# A Nanobody on the Helices and Strands of an SCP2 Domain

The surface this nanobody covers combines a helical stretch, rich in charged and polar side chains, with neighboring strands joined by a short loop. It belongs to an SCP2 domain-containing protein from Myxococcota.

Target sequence: MSELFWSEPYNERYVDALNRDDRFQKAAKKLDDAVVFRCFDTPEGKDVSVTYRIEKGAVSMERREGPSPSPAIREEPIEGAFARSSAPYDLWVKLDKGEVSVARAIASPDYRVEGSKLKIMRHMAVFQAMAAVGADTPKRYD

Starting nanobody: QVQLVESGGGLVQAEGSLRLSCLVSGDSSAQRIYGWYRQAPGKQREFVARIWHRTKEQYADSVRGRFTISKDNSKKTLYLQMGSLQPEDTAVYYCRLILGRNYWGQGTQVTVSS

Computed backbone of the complex, before any changes:
């Protein structure tokens, strides 16, 4: 275990892993857009929002955080991204460990998906690759 | 503390050539994505060229065939070789490094005269 899941050092390592991963690069080859992931109530007492900008496979992040519960994070508008997924930390941990499938998480009231339903479905392989890379990226959960 | 410093800009006649350099300091030796972007007055910053680990390269259509991105890992320097320059290439050129988040240089002015 090295970096705390959803910490800034972890998120930096994760972006580097996406940029090196053949599954993600194949899935995201033609995508020029952004996705947002939000994590509420981290072990550090924070809410975190990360925008992943995808430029035909190249990924960079813009990371924001605030003390939980952070109105700045929870009420931020979804602009400039085609999808946003939000969940509490404990649910992200279950997803990362494979204890809950993405399909079951989407049915949960604690998991919130916003954005273009059509574009999300068209790019499901991107999200699947992002999840696979996440699972392969070393982290600790506390 | 990653720092990017561009150099090699200047005034050049149309159809001329320039080579831009970007010295990268503070970066570890891990595989990275490097790029060049440019911004003309009153316009948004636009993509010019990007180089990936293992020499994958991408170019904007407007520069394909005229510009070449490369890097020299021993000198920690990213290059943009610009040929067949036209007045439309006049802009401030920025070096970019993706290391989780974006890192940008301060830019170097390129001016192409008729």
């Amino acid at each position: 275990m090295s970096e705390l899941f959803w910490s800034e050092p972890y998120n930096e390592r994760y972006v580097d892993a996406l940029n090196r991963d053949d599954r993600f690069q194949k899935a995201a080859k033609k995508l020029d857009d952004a996705v947002v992931f939000r994590c509420f109530d981290t072990p550090e007492g924070k809410d975190v929002s990360v925008t992943y900008r995808i430029e035909k496979g190249a990924v960079s992040m813009e990371r924001r955080e605030g003390p939980s519960p952070s109105p700045a994070i929870r009420e931020e508008p979804i602009e400039g991204a085609f999808a946003r997924s939000s969940a509490p930390y404990d649910l992200w941990v279950k997803l990362d460990k494979g204890e809950v499938s993405v399909a079951r998480a989407i049915a949960s009231p604690d998991y919130r998906v916003e954005g273009s339903k059509l574009k999300i479905m068209r790019h499901m392989a991107v999200f699947q690759a992002m999840a696979a890379v996440g699972a392969d990226t070393p982290k600790r959960y506390d | 503390q990653v720092q990017l410093v561009e150099s090699g800009g200047g005034l050049v006649q149309a159809e001329g050539s320039l080579r831009l350099s970007c010295l990268v300091s503070g970066d570890s030796s891990a595989q990275r994505i490097y790029g060049w972007y440019r911004q003309a007055p009153g316009k948004q910053r636009e993509f010019v060229a990007r180089i990936w680990h293992r020499t994958k390269e991408q170019y904007a259509d407007s520069v394909r065939g005229r510009f070449t991105i490369s890097k020299d890992n021993s000198k920690k320097t990213l290059y943009l070789q610009m040929g067949s320059l036209q007045p439309e290439d006049t802009a401030v050129y920025y070096c970019r490094l993706i290391l989780g988040r974006n890192y940008w240089g301060q830019g170097t002015q390129v001016t192409v005269s008729s």

Numbering runs sequentially along each chain, without an antibody scheme. Every structure here is computed rather than measured, as is every gain, loss or tie. Each mutant is built on and compared with the reference, the best design so far.

## The loops around target A58 and M61

What happens with W to I at position 52, in the binder's CDR2?

Result: Predicted affinity falls sharply. W52 lies against target Q25 and A58 and hydrogen bonds to the target backbone at N19, whereas the mutant has no reliable placement. Isoleucine lacks both the broad ring and its hydrogen bond donor, which may matter in this setting.

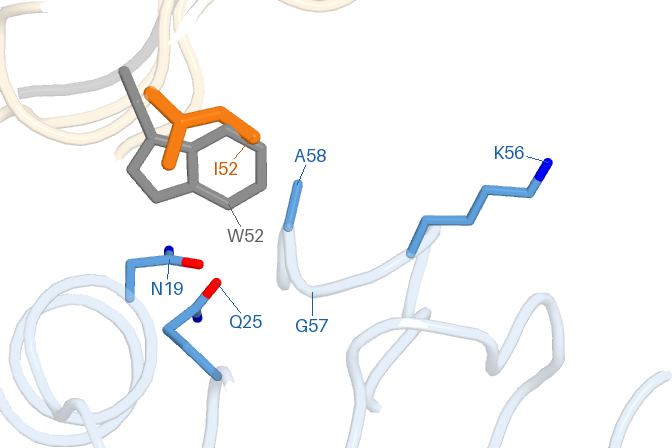
W to I at position 52 is overlaid on the earlier pose, with the old side chain gray, the new one orange and target residues, including N19, Q25 and A58, blue. Throughout, dashed lines are the polar contacts of just the one model drawn; the text counts only contacts that most of the models share.

How does CDR1 take R to S at position 32 together with I to R at position 33?

Result: The predicted effect is strongly negative. In the reference, R32 has no lasting target contact, while I33 rests on target N19 and A58. The mutant cannot be placed with confidence. A long, charged arginine may fit poorly at 33, but neither replacement is tested alone.

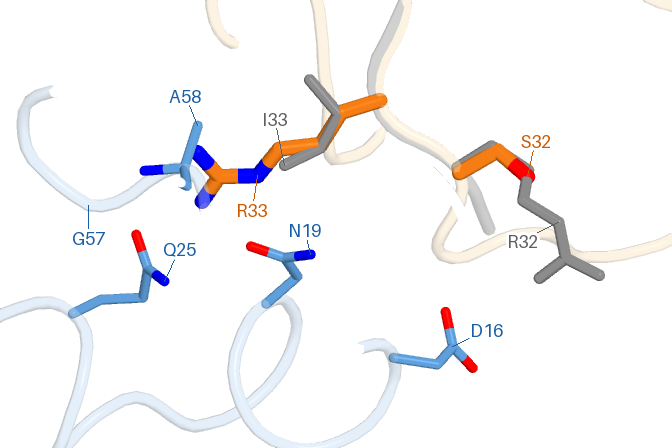
R to S at position 32 and I to R at position 33 are overlaid on the earlier pose, near target D16, N19 and A58.

What about G to I at position 100, in CDR3?

Result: This mutant comes out far behind in the prediction. G100 makes a backbone-to-backbone hydrogen bond with target M61, and with isoleucine no dependable arrangement emerges. Such a close approach to a strand may require glycine's small size or flexibility.

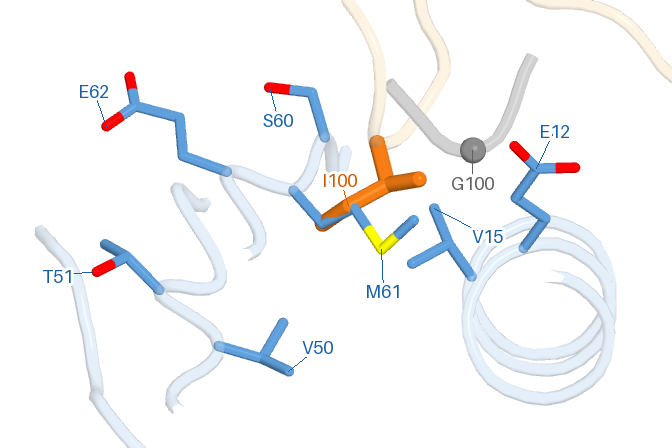
G to I at position 100 is overlaid on the earlier pose, near target V15, S60 and M61.

Back in CDR2, what does W to V at position 52 do?

Result: It is predicted to destabilize the complex greatly. Where tryptophan reaches target N19, Q25 and A58, valine leaves the binder's placement uncertain. The starting design seems to tolerate short, branched side chains poorly here.

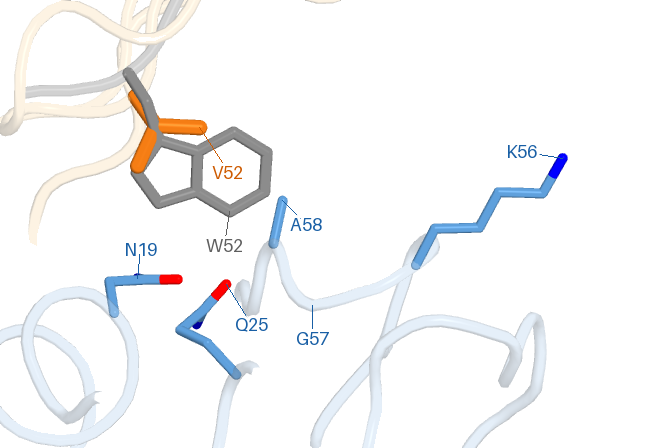
W to V at position 52 appears with target N19, Q25 and A58.

Suppose I to V at position 33, in CDR1, comes with N to T at position 102, in CDR3?

Result: Predicted affinity rises, and this mutant becomes the reference. The smaller V33 keeps target N19 but lets go of A58. T102 only grazes target S60 and M61, where N102 hydrogen bonds to S60. These thinner contacts do not explain the gain, and neither replacement can claim it alone.

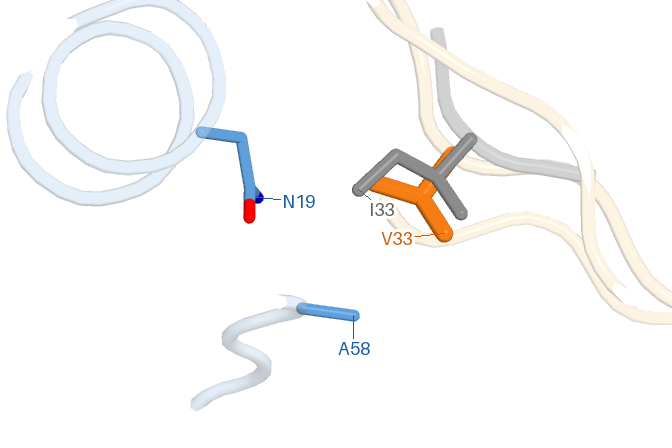
I to V at position 33 is shown beside target N19 and A58.

With V33 and T102 in place, how does W to I at position 52 fare?

Result: Predicted affinity holds about level, and the reference stays. W52 now rests on target N19 and A58, without its earlier backbone hydrogen bond. I52 keeps only A58, and binder K56 loses a hydrogen bond to target Q25. This reference apparently depends less on tryptophan, so a replacement's cost can change with the surrounding sequence.

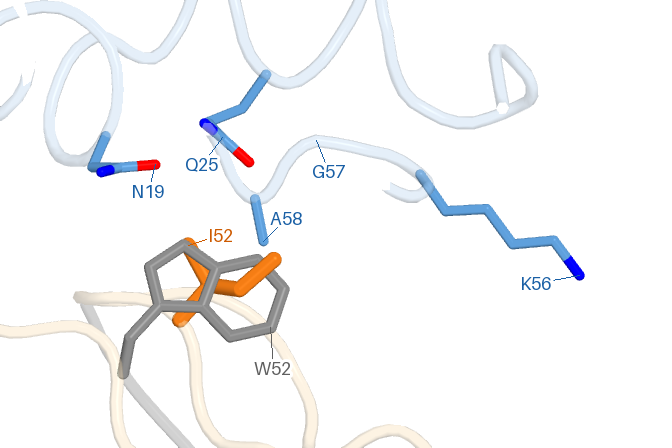
W to I at position 52 is drawn with target N19, Q25 and A58.

## CDR3 between helix and strand

What follows from G to K at position 100?

Result: Predicted affinity drops steeply. The reference pairs G100 with the backbone of target M61, but the mutant finds no convincing fit. Flexible, charged lysine fares like branched, nonpolar isoleucine, which suggests a problem of space or backbone shape.

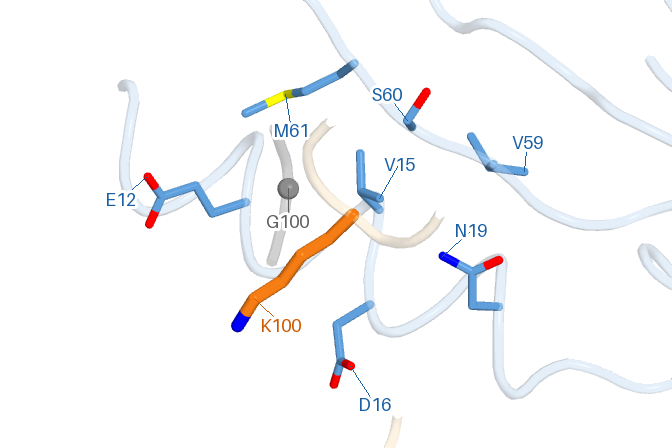
G to K at position 100 is shown among target E12, V15, S60 and M61.

And one residue earlier, L to R at position 99?

Result: The replacement is predicted to stabilize the complex and is carried forward. Leucine hardly reaches target E12, on the helix, while arginine lies against it and forms a salt bridge. Length and positive charge probably both suit this acidic partner.

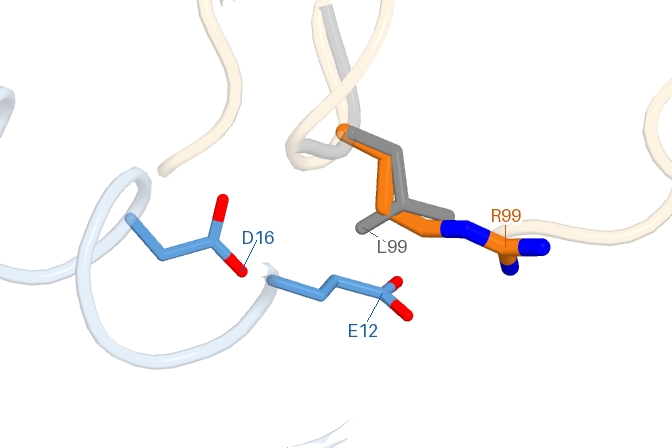
L to R at position 99 appears beside target E12 and D16.

Where does R to N at position 99 lead?

Result: The predicted effect is heavily negative, so R99 stays. Short, neutral asparagine cannot form the salt bridge to target E12, and the binder's position becomes uncertain. Leucine holds a pose without that bridge, however, so lost charge is unlikely to be the whole explanation.

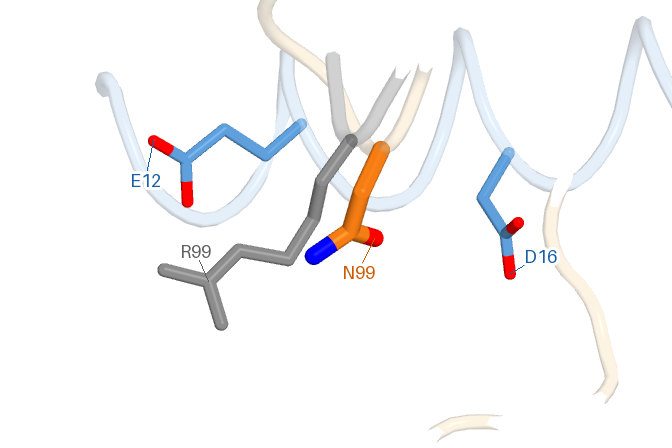
R to N at position 99 is drawn with target E12 and D16.

## Around target A58, S60 and R20

What would you expect from W to M at position 52?

Result: The mutant comes out ahead in the prediction and becomes the reference. Methionine keeps the packing against target A58 and gives up N19. Isoleucine does the same without a gain, so the contacts alone do not explain this. Perhaps an unbranched, flexible chain settles more easily here.

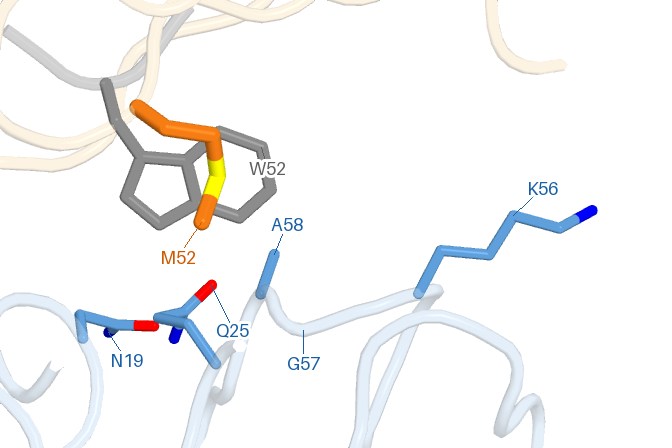
W to M at position 52 is shown near target N19, G57 and A58.

How does I to L at position 98, in CDR3, turn out?

Result: Predicted affinity falls. Packing shifts from target V59 and S60 to A58 and S60, and binder R99 loses both its packing and its salt bridge with target E12. Moving a branch point seems enough to disturb the residue next door.

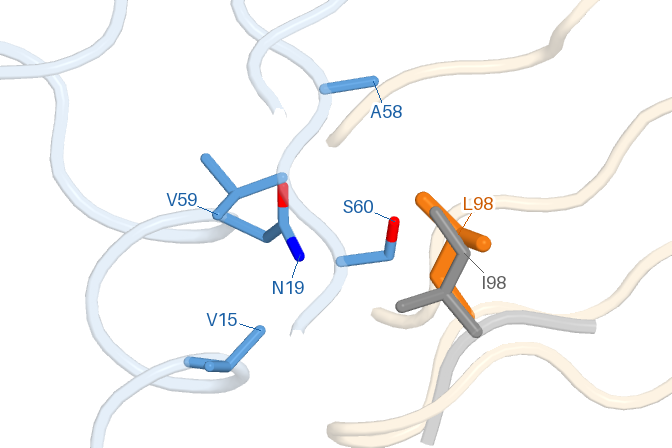
I to L at position 98 appears with target A58, V59 and S60.

Farther along CDR3, what of T to I at position 102?

Result: The predicted effect is roughly neutral, and T102 remains. Isoleucine sits against target S60, which threonine only brushes, but binder R96 loses its hydrogen bond to that serine. The two changes may cancel.

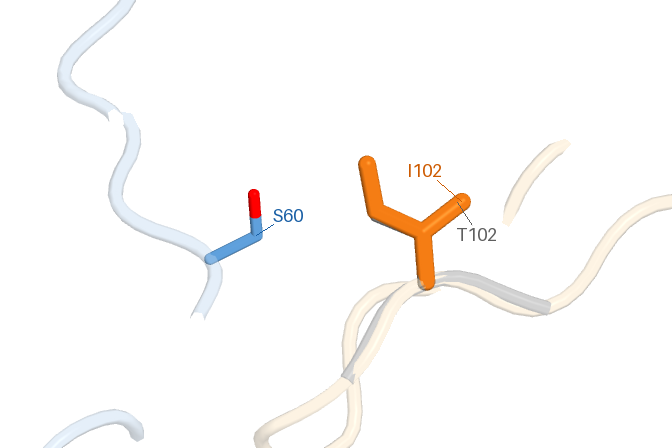
T to I at position 102 is shown beside target S60.

In CDR2, what comes of H to G at position 53?

Result: Predicted affinity is essentially unchanged, and the reference keeps H53. Histidine leans on target R20, while glycine makes no persistent contact. That packing apparently contributes little.

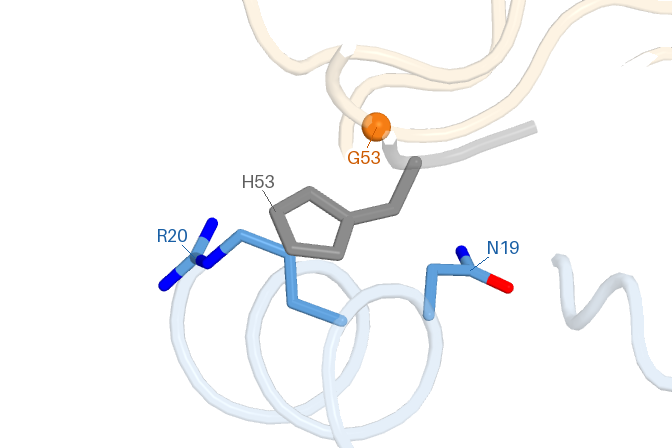
H to G at position 53 is drawn with target N19 and R20.

## Toward target E8 and E55

What if I to L at position 98 is paired with R to E at position 101, both in CDR3?

Result: The pair is predicted to destabilize the complex severely. L98 again shifts from target V59 to A58. R101 forms a salt bridge with target E8, lies against M61 and hydrogen bonds to the backbone of R63. Glutamate keeps only the M61 contact and brings a negative charge close to E8. Since L98 alone costs less, the charge reversal probably adds to the loss.

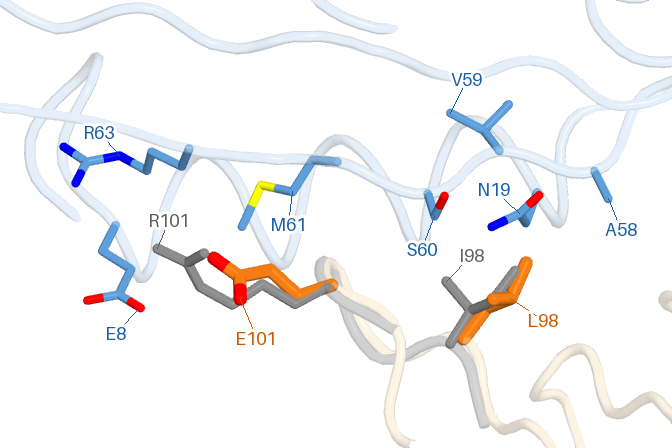
I to L at position 98 and R to E at position 101 appear with target E8, S60, M61 and R63.

How do V to I at position 33, in CDR1, and R to K at position 96, in CDR3, work together?

Result: They come out behind in the prediction. K96 keeps the salt bridge to target E55 but lacks arginine's hydrogen bond to S60, while I33 adds target A58 to its N19 contact. Elsewhere, binder M52 gains packing against target G57, and the G100 backbone and T102 gain hydrogen bonds to target D16 and S60, respectively. The added contacts leave the loss unexplained, and the two replacements cannot be judged separately.

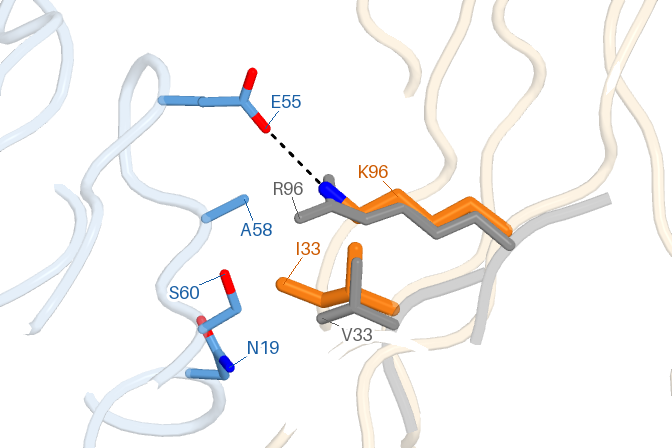
V to I at position 33 and R to K at position 96 are shown with target N19, E55, A58 and S60.

## The whole interface

The best design carries I to V at position 33, W to M at position 52, L to R at position 99 and N to T at position 102. It comes out far ahead of the start in the prediction, with a confidently modelled interface.

Final nanobody: QVQLVESGGGLVQAEGSLRLSCLVSGDSSAQRVYGWYRQAPGKQREFVARIMHRTKEQYADSVRGRFTISKDNSKKTLYLQMGSLQPEDTAVYYCRLIRGRTYWGQGTQVTVSS

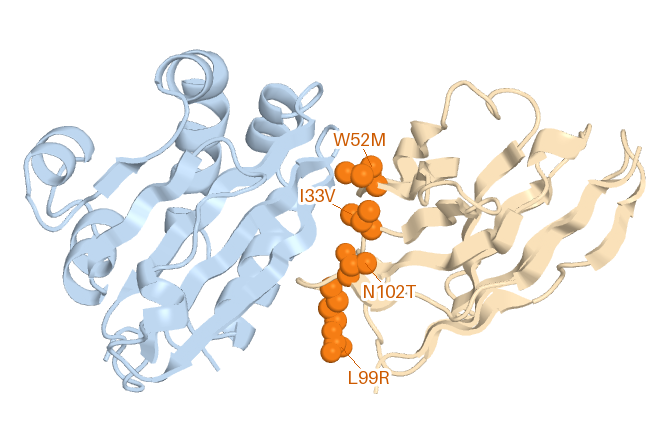
The final complex shows the target in pale blue and the binder in pale orange, with side chains that differ from the start as orange spheres.

The predictions favor positive charges facing the target's acidic residues: binder R99 with E12, R101 with E8 and R96 with E55. Binder R32 also bridges to target D16, R50 and Y37 engage target E55, and Q58 bonds to the target backbone at K56. Of all these positions, only 99 is tested alone.

Along the strands, the predictions favor glycine at binder position 100 for backbone pairing, isoleucine over leucine at 98, and flexible, nonpolar methionine at 52. V33 and T102 are favored as a pair, while positions 53 and 102 show some latitude. The changes to avoid are bulky side chains at 100, asparagine at 99 and, probably, a negative charge at 101.